The target is an XRE family transcriptional regulator from Syntrophothermus.

Target sequence: MQLDLKALGRRIREQRQKLGLSRSQLAEIIGVSDYYVGQLERGERVMSLAVFMRFVFCLRVSPDYLLTGAQNDNILSVGDPGHTHYFASSKPDPELTELLARCSSQELELIKEIVKLLLAYTSAQSLR

Starting antibody Fv, numbered sequentially along each chain: VH: EVQLVESGGGLVQPKGSLKLSCAASGFTFSIYLMNWVRQAPGKGLEWVARILGLDGDSATYYADSVKDRFTISRDDSQSMLYLQMNNLKTEDTAMYYCVRTFLIFSPNYFASYFDYWGQGTLVTVSA VL: DIQMTQSTSSLSASLGDRVTISCRASQDIDNKLNWYQQKPDGTVKVLIYYTSNLQSGVPSRFSGSGSGTDYSLTISNLEQEDIATYFCQQLSLKSATFGGGTKLEIK

This is the structural model for those sequences.
Amino acid sequence: MQLDLKALGRRIREQRQKLGLSRSQLAEIIGVSDYYVGQLERGERVMSLAVFMRFVFCLRVSPDYLLTGAQNDNILSVGDPGHTHYFASSKPDPELTELLARCSSQELELIKEIVKLLLAYTSAQSLR
Amino acid sequence: EVQLVESGGGLVQPKGSLKLSCAASGFTFSIYLMNWVRQAPGKGLEWVARILGLDGDSATYYADSVKDRFTISRDDSQSMLYLQMNNLKTEDTAMYYCVRTFLIFSPNYFASYFDYWGQGTLVTVSA
Amino acid sequence: DIQMTQSTSSLSASLGDRVTISCRASQDIDNKLNWYQQKPDGTVKVLIYYTSNLQSGVPSRFSGSGSGTDYSLTISNLEQEDIATYFCQQLSLKSATFGGGTKLEIK
Repeated sequence: MQLDLKALGRRIREQRQKLGLSRSQLAEIIGVSDYYVGQLERGERVMSLAVFMRFVFCLRVSPDYLLTGAQNDNILSVGDPGHTHYFASSKPDPELTELLARCSSQELELIKEIVKLLLAYTSAQSLR
Repeated sequence: EVQLVESGGGLVQPKGSLKLSCAASGFTFSIYLMNWVRQAPGKGLEWVARILGLDGDSATYYADSVKDRFTISRDDSQSMLYLQMNNLKTEDTAMYYCVRTFLIFSPNYFASYFDYWGQGTLVTVSA
Repeated sequence: DIQMTQSTSSLSASLGDRVTISCRASQDIDNKLNWYQQKPDGTVKVLIYYTSNLQSGVPSRFSGSGSGTDYSLTISNLEQEDIATYFCQQLSLKSATFGGGTKLEIK
């Protein structure tokens, strides 16, 4: 199986944008140039394992998702918005899972928005 | 043990050129961001230039005072850092240090600092 | 470019004293502030990184604090070996700026 660099780059871009980070901000964190990040997002460059792991930590996604688009076993999106699983890179805490199972659909949407906001805030805080 | 050894300093006339070298050992040179920092006699520290190196990303950055006159470069196969200095001025007289950047990649913050410094090589620009 | 100002260029104190060295940035640098010690022989080492983190091997009598534009280095229980010049530094991917330095002497 060959690594799909364009898909990898697209997933990096999507996760960066979900966190509200510019390419320049992401470049600063990783320790590479804006130009290098642009090349990666367009699939024009292959990154080392070291750089890849920095993206995993910074973007808070699983290595499997970035490399292949594989999603969490517990959550499969049917249809178009499979990208909603960017947050399911690892199994959640059992207590959190139990609490979420008690929520209505409306409550779950609110919780998802709060979590997205929190993750964007904490990632941006380390740059500023 | 990490070592950074500068060489190539000396006396040069204004508008002259000089090339500094830094031999690195004791670490994987190619993955570290490298810098030149200078200190004029009796003065403070001044950052001069930086070169990236991760994944062959060799982007360079310069202080305004040396931009377009100085060129930082690296040879990862020989673990060497260079500074080509052209159109030298008397204010370029300084001790020049080869300096390594350490990147901190923590869940709580991302930061960096200069963790290893060479002994320096003296450049004197005098008519 | 960001400018770093150490308003005190020279400081005298007695052994055992507590001294504080100030550093001000021209804009908010989000705690990305380091402190370096330069000994009289010219050797330089980092003491504090990211405002308040003590580098391994640095005595616990050194501490850093601050936020936004205002930062400080504190040395408690001053010792003879602390005779040095202290520099604050802002460091980003594309640039670095040092303060002018504060020379510490023992009376």

The structures and binding outcomes described here are computed, not measured.

The first design combines heavy D55W and light K94H. The aspartate hydrogen-bonds to target Y36, R45 and S48, and the lysine forms a salt bridge with target D34. Predicted binding is greatly reduced, with no reliable pose. Lost polar contacts or tryptophan's bulk could be responsible, and neither substitution is kept.

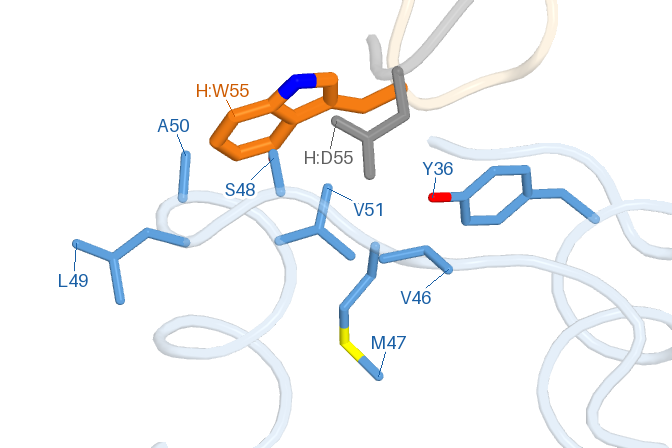
Heavy D55W overlaid on the earlier pose near target Y36 and S48, with the old side chain gray, the new one orange and the target blue. These views use one predicted model apiece and draw its polar contacts as dashes; the text goes by what most predictions agree on, which may be fewer bonds.

Next come heavy L54D and G56P, in CDR-H2. The leucine rests against target V32 and V51, while the glycine grazes target R45. This design is predicted to bind better and becomes the best so far. Heavy D54 hydrogen-bonds to target S48, heavy P56 lies against target Y36 and R45, and heavy D55 shifts its hydrogen bonding toward target S33. The new contacts and a stiffer loop may both help.

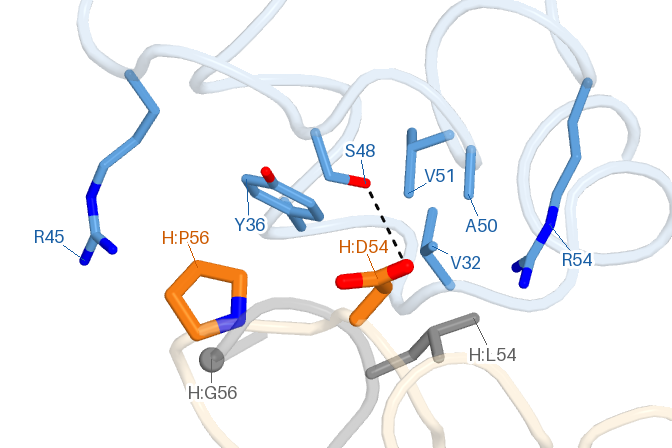
Heavy L54D and G56P near target Y36, R45, S48 and V51.

Light Y50N and L93Y follow. Y50 has no lasting target contact, whereas L93 touches target E28 and G31 and makes a backbone hydrogen bond to E28. Predicted affinity is lower, so both are dropped. Light Y93 contacts target A27 and E28 but loses G31 and the hydrogen bond. Its ring may fit poorly, although an indirect effect of light N50 remains possible.

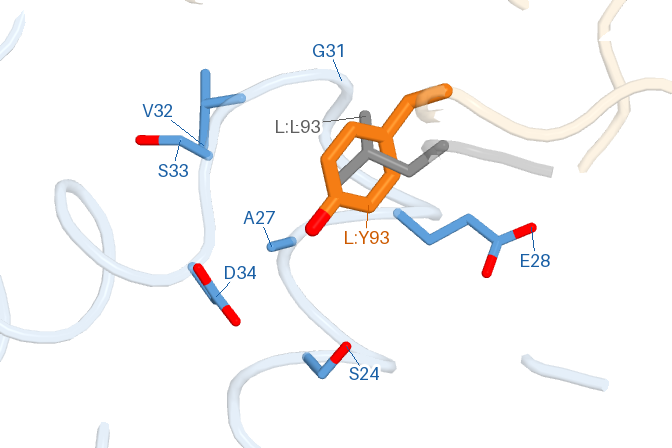
Light L93Y near target A27, E28 and G31.

In CDR-H3, heavy S106Y and N108I replace a serine with a backbone hydrogen bond to target R60 and an asparagine that brushes target R60 and S126. The pair is predicted to diminish binding and is discarded. Neither new residue holds a contact, and heavy P107 also loses its hydrogen bond to target R60. The larger, more hydrophobic side chains may displace the loop.

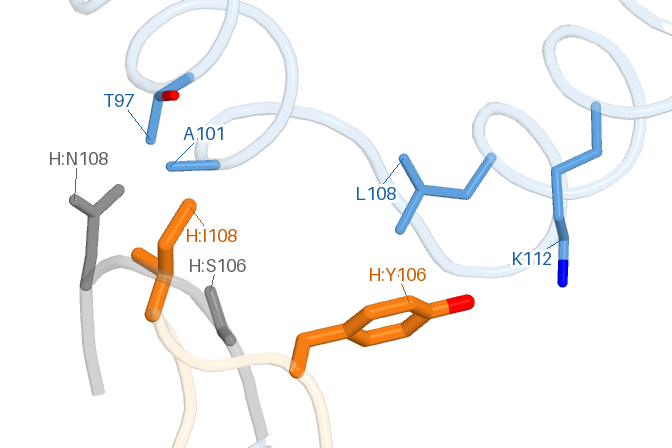
Heavy S106Y and N108I, with the earlier binder overlaid on the new pose, and target T97, A101, L108 and K112.

Heavy F110Y is paired with light L93H. The phenylalanine sits against target I29 and C58, and the leucine against target E28 and G31. By the model, this design is less likely to bind, and it is set aside. Heavy Y110 keeps its contacts and adds a hydrogen bond to the target C58 backbone, while light H93 loses target G31. An extra hydrogen bond evidently need not improve the whole design.

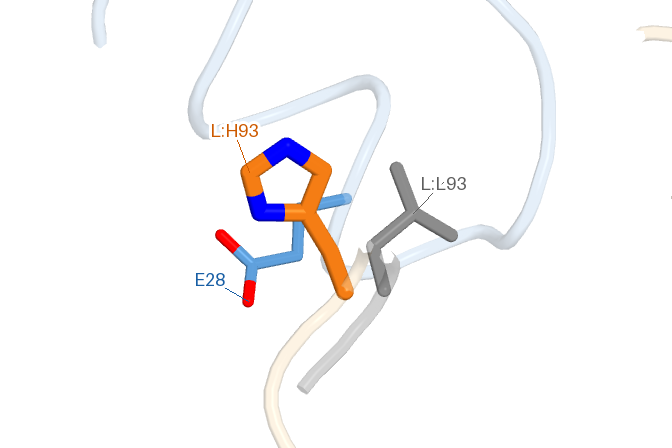
Light L93H beside target E28, with the earlier binder overlaid on the new pose.

Heavy F105Y and F110L alter two aromatic residues: F105 contacts target I29, R54 and F57, and F110 covers target I29 and C58. Predicted affinity is much lower, no dependable pose emerges, and both phenylalanines stay. This largely nonpolar patch may resist an added hydroxyl, the loss of a ring, or both.

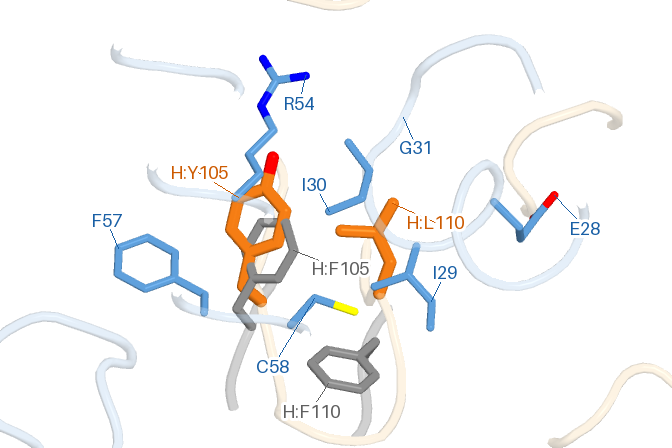
Heavy F105Y and F110L overlaid on the earlier pose near target I29, F57 and C58.

Heavy F110W, on its own, enlarges the ring that meets target I29 and C58. The design is predicted to bind worse and is not retained. Tryptophan keeps target I29 but loses C58 as the pose shifts, suggesting that phenylalanine is a closer fit.

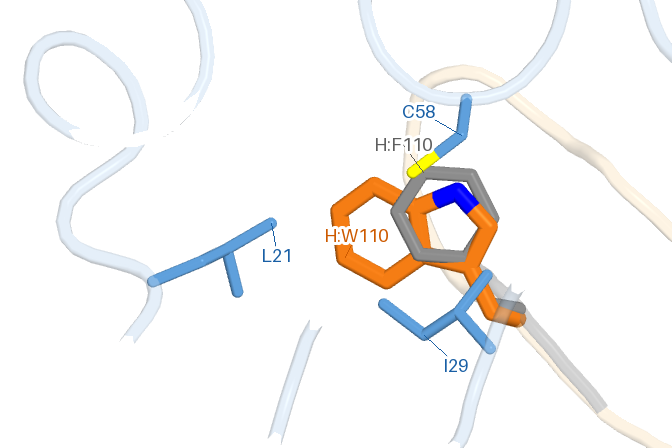
Heavy F110W near target L21, I29 and C58, with the earlier binder overlaid on the new pose.

The next design carries heavy L103D and P107Y. The leucine leans on target R54, and the proline's backbone hydrogen-bonds to target R60. Predicted binding is sharply reduced, leaving no trustworthy pose, and neither is adopted. Aspartate might pair with arginine in principle, but removing nonpolar surface or the proline's restraint on the loop may cost more.

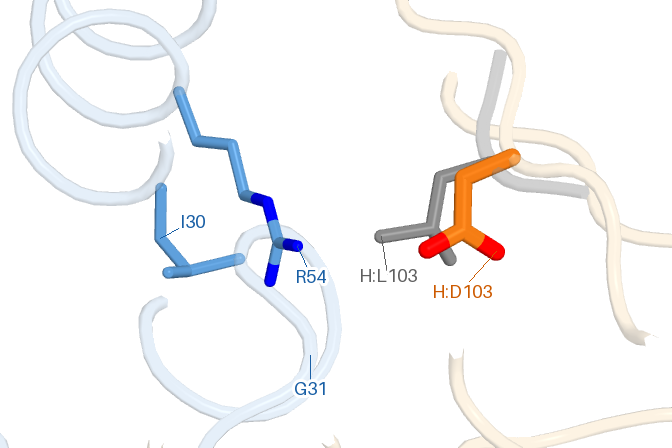
Heavy L103D overlaid on the earlier pose near target I30, G31 and R54.

Light L93E puts a negative charge in place of the leucine touching target E28 and G31. The model finds this design far less likely to bind and cannot place it with confidence, so leucine stays. Repulsion from target E28 and nearby D34 is a plausible contributor.

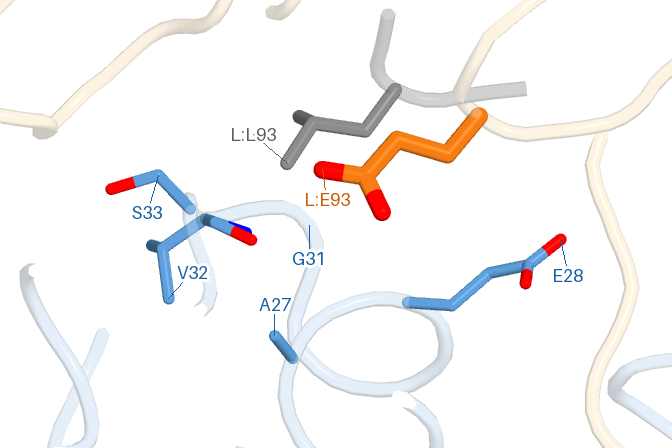
Light L93E near target A27, E28 and G31.

Heavy D55E lengthens the side chain that touches target Y36 and hydrogen-bonds to both the backbone and side chain of target S33. It is predicted to boost binding and joins the best design so far. Glutamate preserves these contacts and also reaches target V32, although heavy D57 loses a salt bridge to target R45. The extra methylene probably improves packing while keeping the carboxylate in reach of the serine.

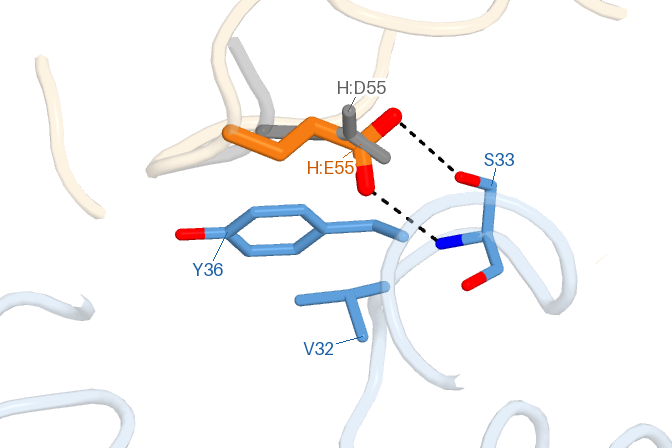
Heavy D55E near target V32, S33 and Y36.

Light L93R introduces a positive charge where leucine now contacts target A27, E28 and G31. Predicted affinity is lower, and the substitution is dropped. Arginine keeps those contacts and adds salt bridges to target E28 and D34 in a shifted pose, so the contacts alone do not explain the result. Exposed salt bridges may not repay the cost of stripping water from the charges.

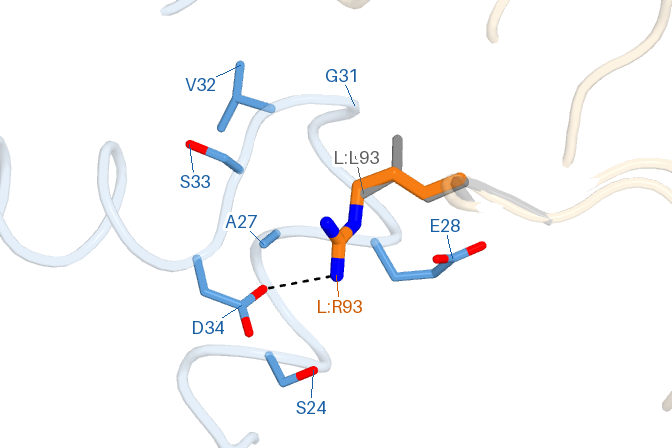
Light L93R near target E28 and D34, with the earlier binder overlaid on the new pose.

Heavy L52W replaces a leucine nestled against target V32 and S33. The design is predicted to bind much worse, with no convincing pose, and is discarded. There is probably too little room here for an indole ring.

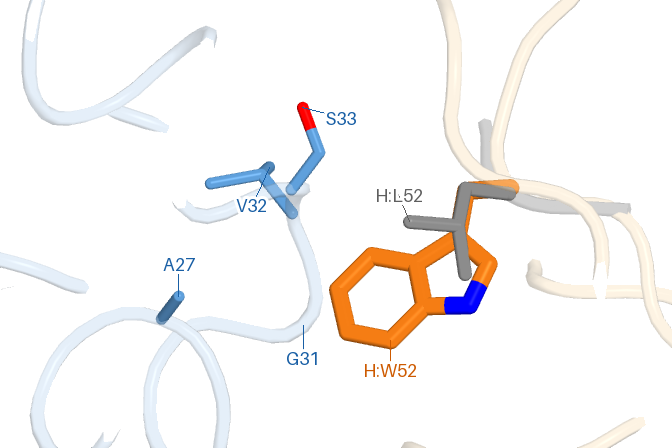
Heavy L52W overlaid on the earlier pose near target V32 and S33.

Heavy L33N and F102L come together. L33 touches target G31, while F102 makes no persistent target contact. Predicted binding is improved, making this the best design so far. Heavy N33 hydrogen-bonds to the target G31 backbone, and heavy L102 still has no steady contact. As the pose adjusts, heavy D54 gains a salt bridge to target R54, heavy L103 reaches target G31, and heavy E55 leaves target V32. An amide plausibly suits the accessible backbone of a glycine, but either substitution could drive the gain.

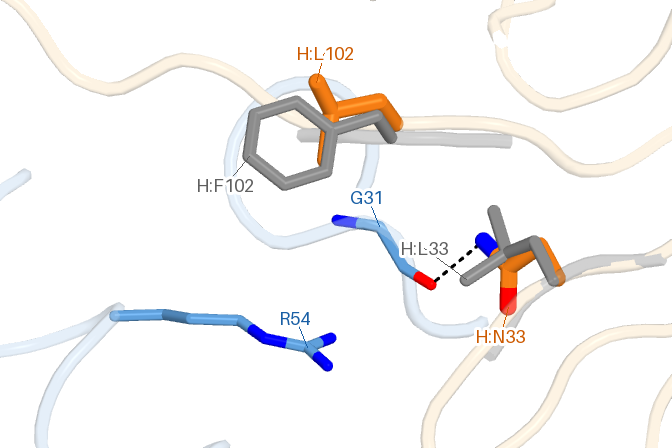
Heavy L33N and F102L near target G31 and R54.

Heavy D54P replaces the aspartate that hydrogen-bonds to target S48, touches V51 and pairs with R54. Predicted affinity is far lower, no reliable pose is found, and aspartate is retained. Proline can make neither polar side-chain interaction and may also distort the loop.

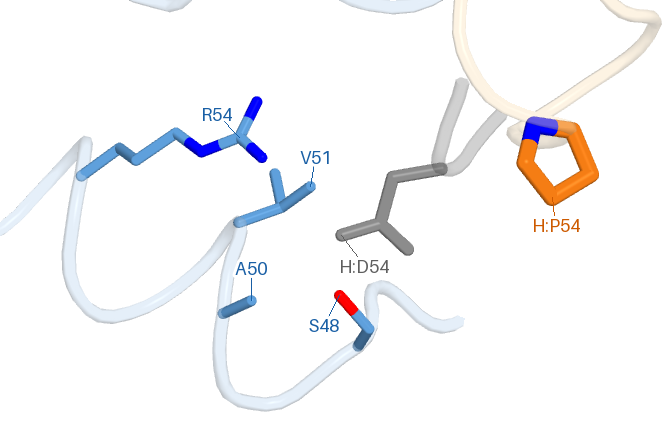
Heavy D54P overlaid on the earlier pose near target S48, V51 and R54.

Heavy P56A is combined with light L93R. The proline lies against target Y36 and R45, and the leucine against target A27, E28 and G31. The pair is predicted to diminish binding greatly, the pose is uncertain, and both are dropped. Arginine alone did less harm in an earlier background, hinting that the proline's packing or rigidity also matters.

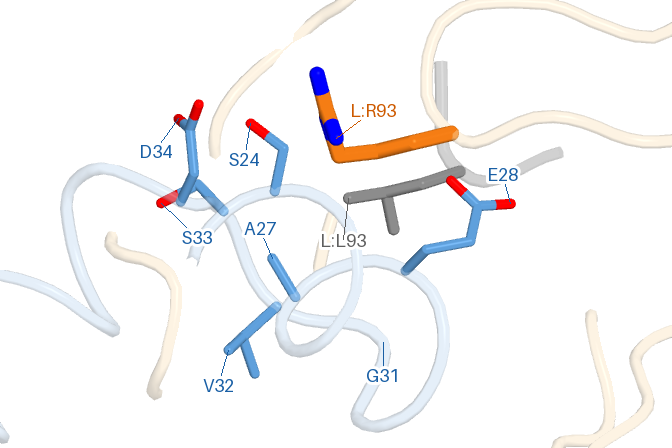
Light L93R overlaid on the earlier pose near target A27, E28 and D34.

Light L93K places lysine at that same leucine's site beside target A27, E28 and G31. By the model, the design is much less likely to bind, and it is not kept. Lysine forms a salt bridge with target D34, but both it and heavy L103 lose target G31. This position seems to prefer a compact nonpolar side chain to either charge.

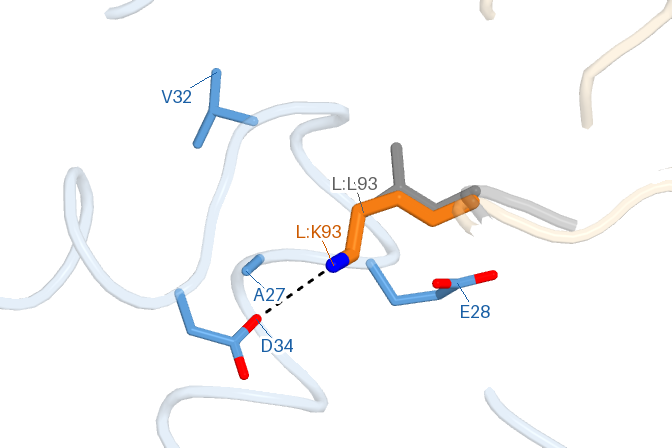
Light L93K near target E28 and D34, with the earlier binder overlaid on the new pose.

The best design overall carries heavy L33N, L54D, D55E, G56P and F102L, with an unchanged light chain. It has a confidently modelled interface and is predicted to bind far better than the starting antibody.

Final sequence: VH: EVQLVESGGGLVQPKGSLKLSCAASGFTFSIYNMNWVRQAPGKGLEWVARILGDEPDSATYYADSVKDRFTISRDDSQSMLYLQMNNLKTEDTAMYYCVRTLLIFSPNYFASYFDYWGQGTLVTVSA VL: DIQMTQSTSSLSASLGDRVTISCRASQDIDNKLNWYQQKPDGTVKVLIYYTSNLQSGVPSRFSGSGSGTDYSLTISNLEQEDIATYFCQQLSLKSATFGGGTKLEIK

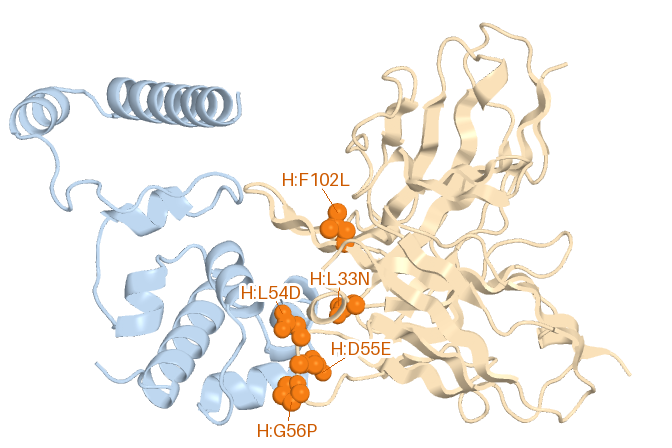
The final complex, with the target pale blue, the binder pale orange and the substituted side chains as orange spheres.

Against this target, the predictions favor closely fitted nonpolar residues alongside a few well-placed polar ones. Phenylalanines at heavy 105 and 110 cover target I29, F57 and C58. Leucines suit heavy 52 against target V32 and S33, heavy 103 against target G31 and R54, and light 93 against target A27, E28 and G31. The favored polar residues are aspartate at heavy 54 for target S48 and R54, glutamate at heavy 55 for target S33, and asparagine at heavy 33 for the target G31 backbone. Prolines at heavy 56 and 107 meet target Y36 and R60, respectively, though neither proline, nor the asparagine, was tested alone.

The predictions argue against tryptophan at heavy 52 or 110, proline at heavy 54, and either charge at light 93, even where a new salt bridge can form.